A minibinder for the helical face of a PCRF domain-containing protein

The surface this binder covers is a set of helices on a PCRF domain-containing protein from Nitrospirota, rich in leucines and aromatic side chains, with charged residues among them. The binder has 89 residues and meets this surface with two helices, three strands and several loops. All structures and binding outcomes here come from prediction, and none has been measured.

Target sequence, possibly one domain of the protein: MTNEDNVASELLGEITTLLNRFPKVLEHRAAEIEATGKDPELASKLAKGADAMRDSGNLYITWARHFAGLSEGTSDAADDEDESGTFDV

Starting binder: MSEEEKKLLELHEEAAKAFRSNELSPNVARFKILFFFGEADVLSEELFEEIAEAFLAASDSPRFSIEIKSMRFVGDFLEIEIELTKKKS

Each design modifies the current lead, initially the starting binder. Residues belong to the binder unless marked as the target's.

With L9→N / A54→E, predicted affinity decreases sharply, and no reliable complex can be modelled. L9 has no consistent contact, but A54 sits in the second helix against target F22, V25 and L26. Burying a larger, charged side chain there is a likely cause, though the substitutions are not tested separately.

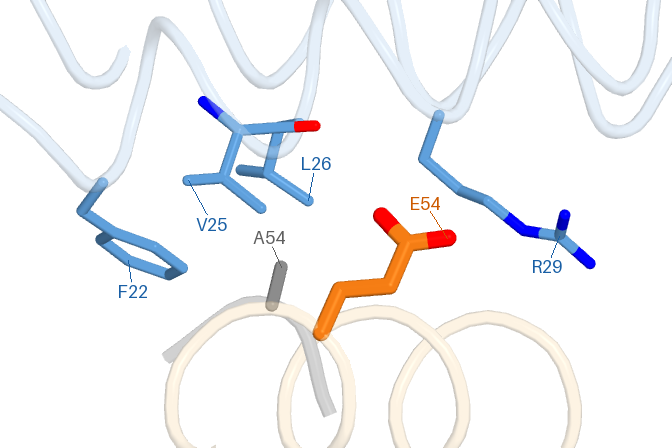
A54→E laid onto the earlier pose near target F22, V25 and L26, with the old side chain gray, the new one orange and the target's residues blue. Dashes in these pictures mark polar contacts in a single prediction; the discussion ignores those that don't recur across predictions.

F19→I / R20→E is predicted to be harmless, and the current lead stays. In the first helix, isoleucine gives up the ring's contacts with target L12 and F67 and only grazes target Y60. Position 20 rests on target F67 with either charge, suggesting that its carbon chain makes the contact.

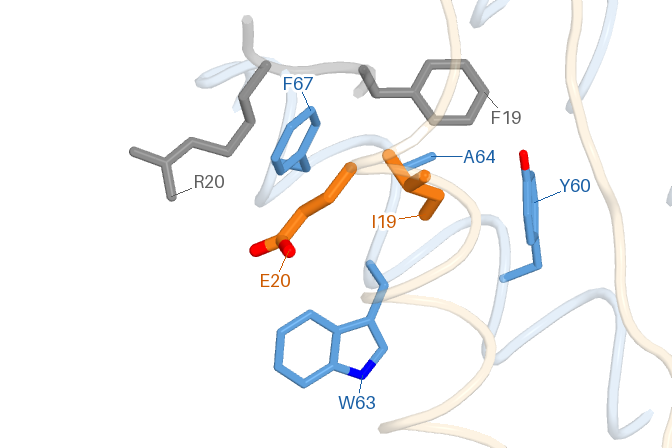
F19→I / R20→E near target Y60, W63 and F67, with the old binder overlaid on the new pose.

The design F36→Y / F55→T underperforms in silico. Position 36, on the first strand, keeps its backbone hydrogen bond to target S56. In the second helix, F55 lies against target L18 and F22, whereas threonine meets target R21 and F22. The small polar side chain probably fills this hydrophobic space less well.

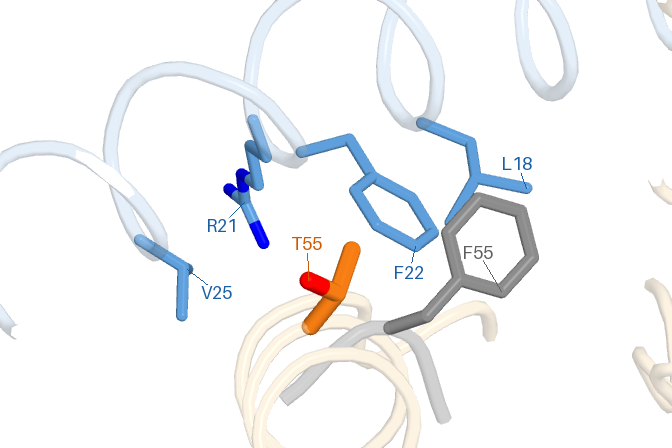
F55→T near target L18, R21 and F22, with the old binder overlaid on the new pose.

F37→W / A54→Y is predicted to destabilize the complex severely, leaving no trustworthy pose. Loop residue F37 normally covers target G49 and M53, and A54 fits against target F22, V25 and L26. Either larger side chain could crowd the interface.

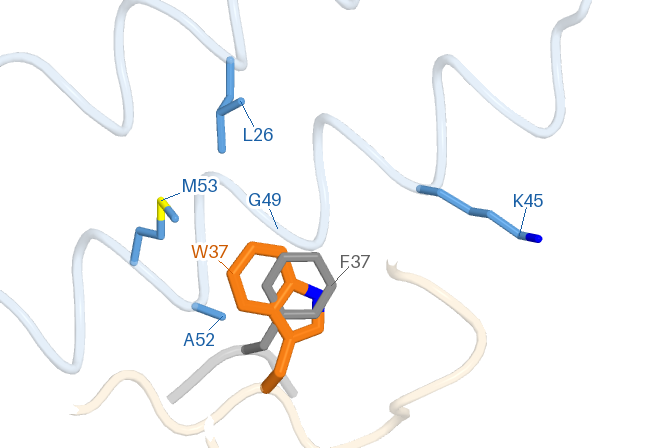
F37→W near target G49, A52 and M53.

Predicted affinity holds steady with F36→G / E50→K, which is not kept. Glycine retains the backbone bond to target S56 and adds one to target M53, so the ring seems dispensable. In the second helix, lysine loses the salt bridge to target R29 but still lies along target I33 and L46.

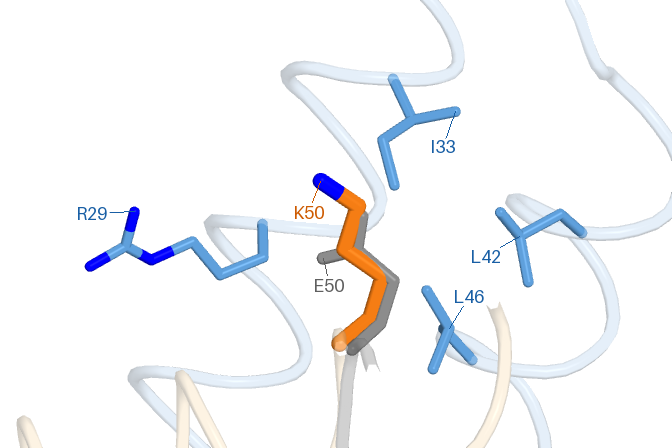
E50→K near target R29, I33 and L46.

F19→W / G38→Y performs about the same in silico and is set aside. Tryptophan spreads across target L11, W63, A64 and F67, and tyrosine gives loop position 38 a new contact with target A52. The added contacts bring no evident benefit.

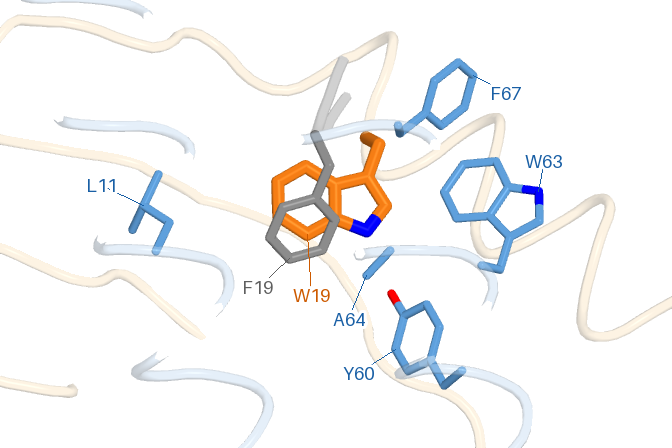
F19→W near target L11, W63 and F67, with the old binder overlaid on the new pose.

With H12→N / K86→R, predicted affinity increases, and this design becomes the current lead. In the first helix, position 12 switches from target W63 to target Y60. L9 gains target L59 and E13 gains target W63 and F67, although F19 leaves the latter. On the third strand, arginine preserves the salt bridge to target E10. The smaller asparagine may let its helix settle differently, but either substitution could contribute.

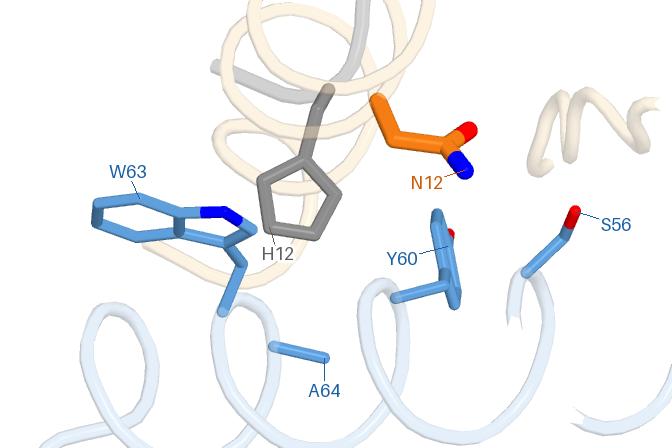
H12→N near target Y60 and W63.

K17→G / E50→R is predicted to be harmless and is not carried forward. Glycine in the first helix nearly loses contact with target F67. Arginine, like lysine earlier, stays against target I33 and L46 without the bridge to target R29, so that charge pair appears optional.

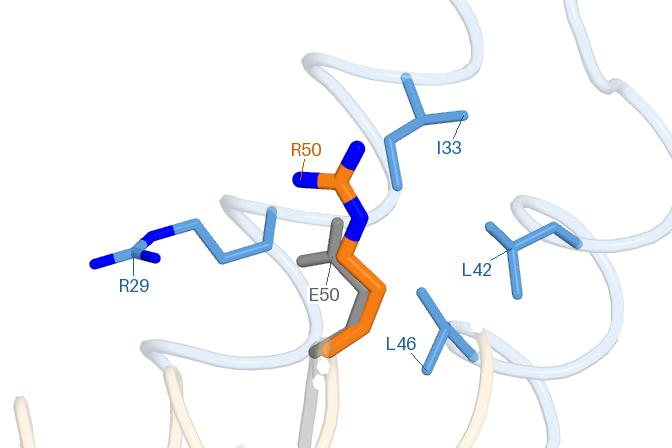
E50→R near target R29, I33 and L46.

The design L47→I / A58→W is expected to be a much weaker binder. Both positions lie in the second helix. Isoleucine keeps target L42 and L46 and adds target K45, whereas tryptophan leaves alanine's place against target R21 and F22 for target V25. F35 also loses target F22, as if the bulky ring were displacing nearby packing.

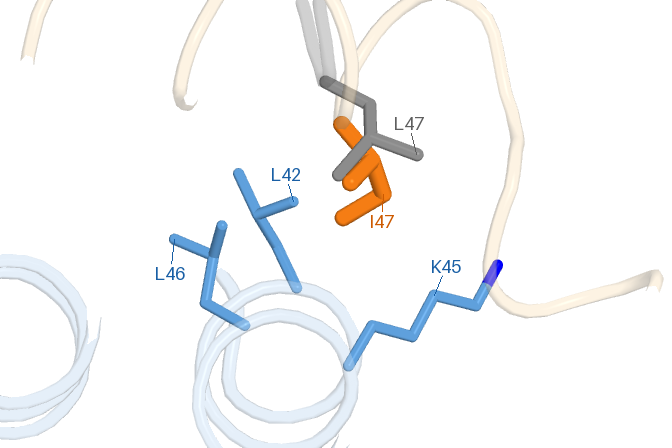
L47→I near target L42, K45 and L46.

For F37→I / E50→D, predicted affinity decreases. Isoleucine only brushes target A52 and M53, where the ring covered target G49 and M53. Aspartate keeps the charge but loses target I33 and L46 and the salt bridge. Since lysine and arginine are tolerated, reach may matter more than charge at position 50.

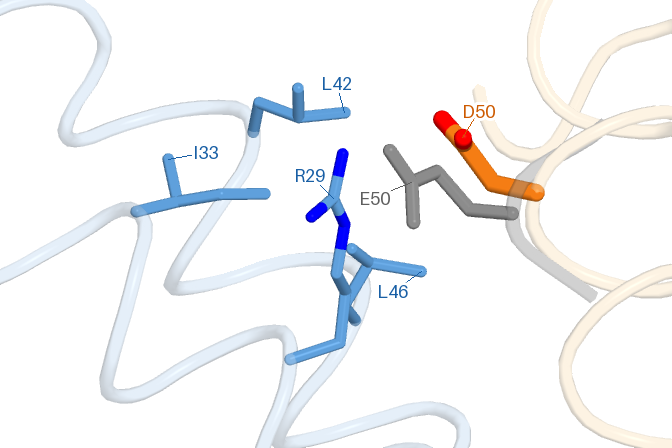
E50→D near target R29, I33 and L46.

F31→L / I33→T is predicted to be harmful. On the first strand, position 31 keeps target I15 but loses target L11, and position 33 keeps target Y60 but loses target L19. Smaller side chains probably leave this nonpolar stretch less well covered.

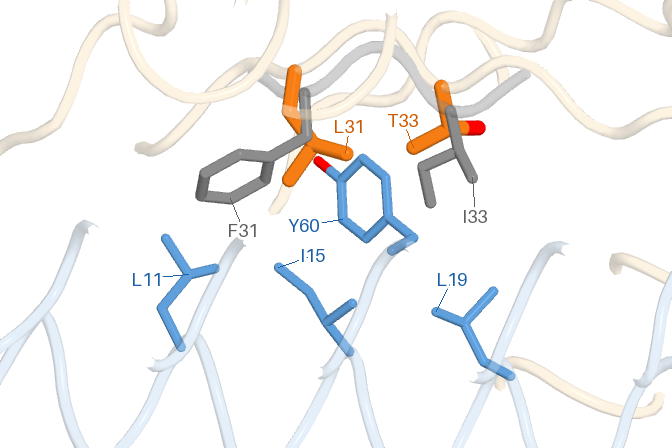
F31→L / I33→T near target L11, I15, L19 and Y60.

In silico, N12→H / S21→L underperforms. The restored histidine meets target L59 instead of target Y60, and L9 and A16 each lose a contact. Loop position 21 has no consistent partner in either form, which points toward a preference for asparagine at 12 without proving it.

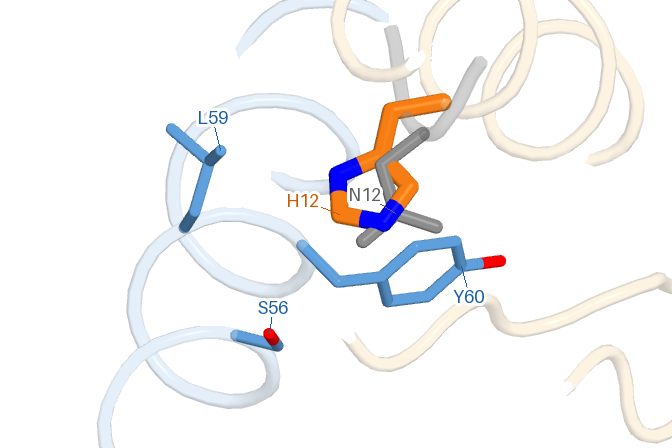
N12→H near target S56, L59 and Y60.

The design L34→F / E46→D outperforms in silico and becomes the current lead. The substituted residues' contacts do not explain why: strand position 34 still grazes target S56, and position 46 in the second helix still holds a negative charge near target D39. The benefit may be indirect, since L8 gains target L59, while S59 and I66 gain target L18.

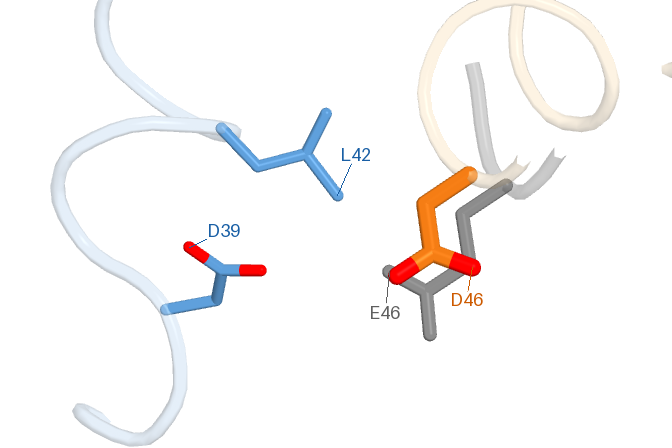
E46→D near target D39 and L42.

F55→Y / A58→I is predicted to be very harmful. Isoleucine reaches more of the target than alanine, adding target L18 and V25 and a backbone bond to target R21. Yet position 55 and F35 both lose target F22. The added hydroxyl, the branched side chain or both may disturb the packing around that ring.

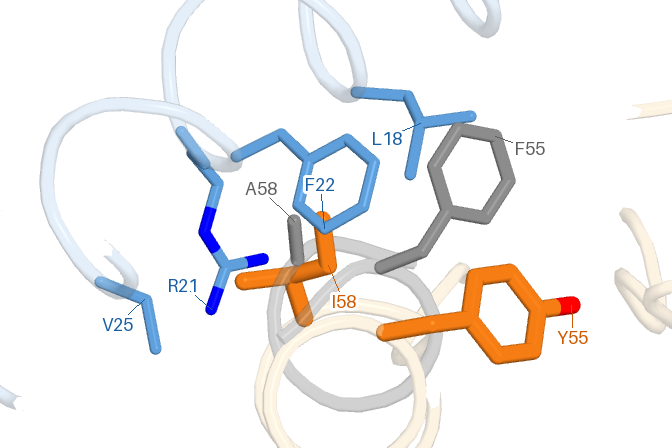
F55→Y / A58→I near target L18, R21, F22 and V25.

With N22→L / S44→T, the design is expected to be a weaker binder. Neither loop position has a consistent contact beforehand; now leucine meets target L11 and threonine skims target K45. Meanwhile L9, N12 and E13 lose target L59, Y60 and W63, respectively, suggesting an unfavorable shift of the first helix.

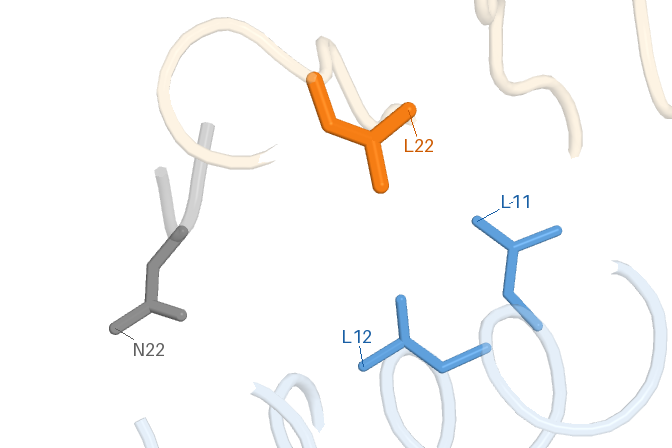
N22→L near target L11 and L12, with the old binder overlaid on the new pose.

L8→R / L47→F is predicted to destabilize the complex greatly. Arginine abandons leucine's contacts with target S56 and L59, and the same first-helix contacts disappear again. Phenylalanine trades target L42 for target K45. Charge at one nonpolar site and bulk at another could both be costly.

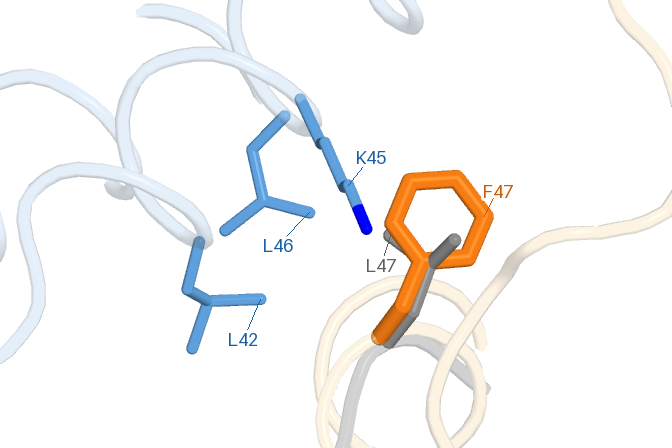
L47→F near target L42, K45 and L46.

For F35→I / F36→L, predicted affinity decreases. From the first strand, F35 spans target L19, F22, M53 and S56, while isoleucine reaches only target A52 and M53. Position 36 also loses the backbone bond that survived with tyrosine and glycine, so the strand may have moved.

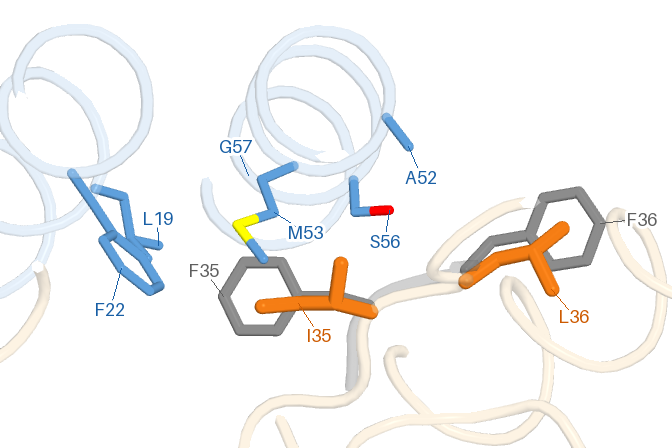
F35→I / F36→L near target L19, F22, M53 and S56.

The design A16→K / I33→M underperforms in silico. Methionine preserves the contacts with target L19 and Y60. A16 nestles among target Y60, W63, A64 and F67, but lysine retains only target W63. Its length probably pushes the first helix aside, as L9, N12 and E13 lose contacts too.

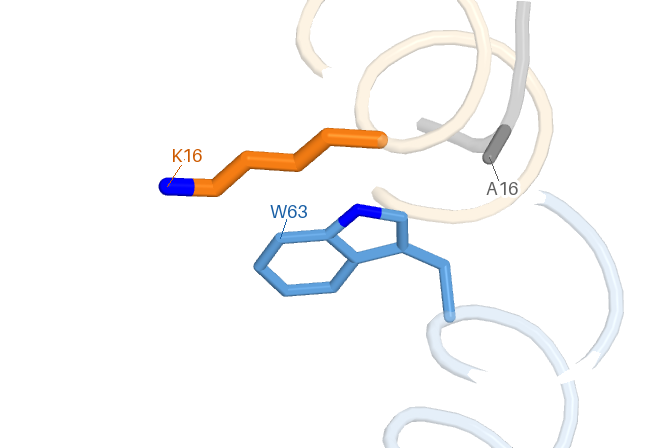
A16→K near target W63, with the old binder overlaid on the new pose.

K17→L / F34→Y leaves predicted affinity essentially unchanged, and the current lead stays. Leucine leans on target F67 as lysine does, and position 34 still just brushes target S56, consistent with both being peripheral.

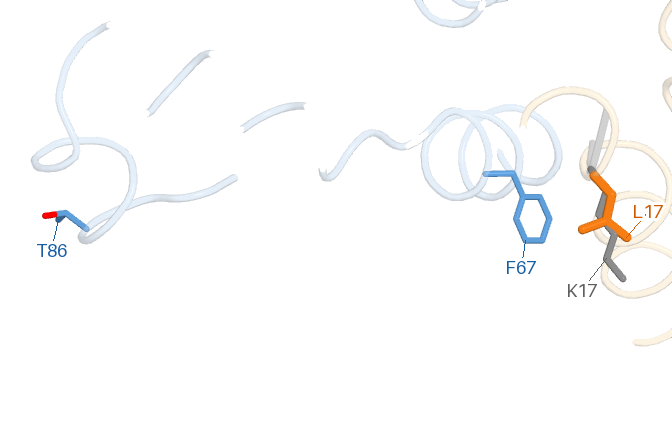
K17→L near target F67 and T86.

The best design overall carries H12→N / L34→F / E46→D / K86→R. Its interface is modelled with confidence, and it is expected to be a much stronger binder than the start.

Final binder: MSEEEKKLLELNEEAAKAFRSNELSPNVARFKIFFFFGEADVLSEDLFEEIAEAFLAASDSPRFSIEIKSMRFVGDFLEIEIELTRKKS

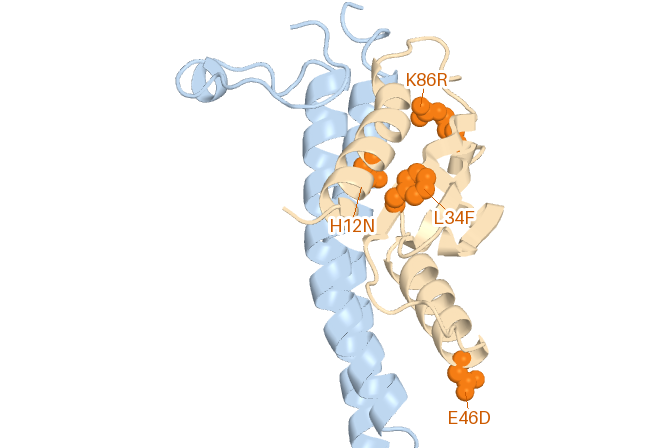
The final complex, with the target pale blue, the binder pale orange and the side chains that differ from the start as orange spheres.

The predictions favor a closely fitted hydrophobic interface, although paired substitutions make each positional preference an inference. At the center, they favor phenylalanines at 35 and 55 and small alanines at 54 and 58, all around target F22. Beside these, F31 and I33 cover target L11, I15 and L19, F37 covers target M53, and L47 meets target L42 and L46. The first helix fares best with nonpolar L8, compact N12 and small A16 facing the target helix that carries L59, Y60 and W63. Position 50 accepts a long side chain of either charge, and a positive residue at 86 pairs with target E10.

The predictions disfavor enlarging the alanines at 16, 54 and 58, shrinking the central hydrophobic side chains, placing charge at 8, and losing the backbone bond from position 36 to target S56. A new contact appears to be worth little if it disturbs the packing already in place.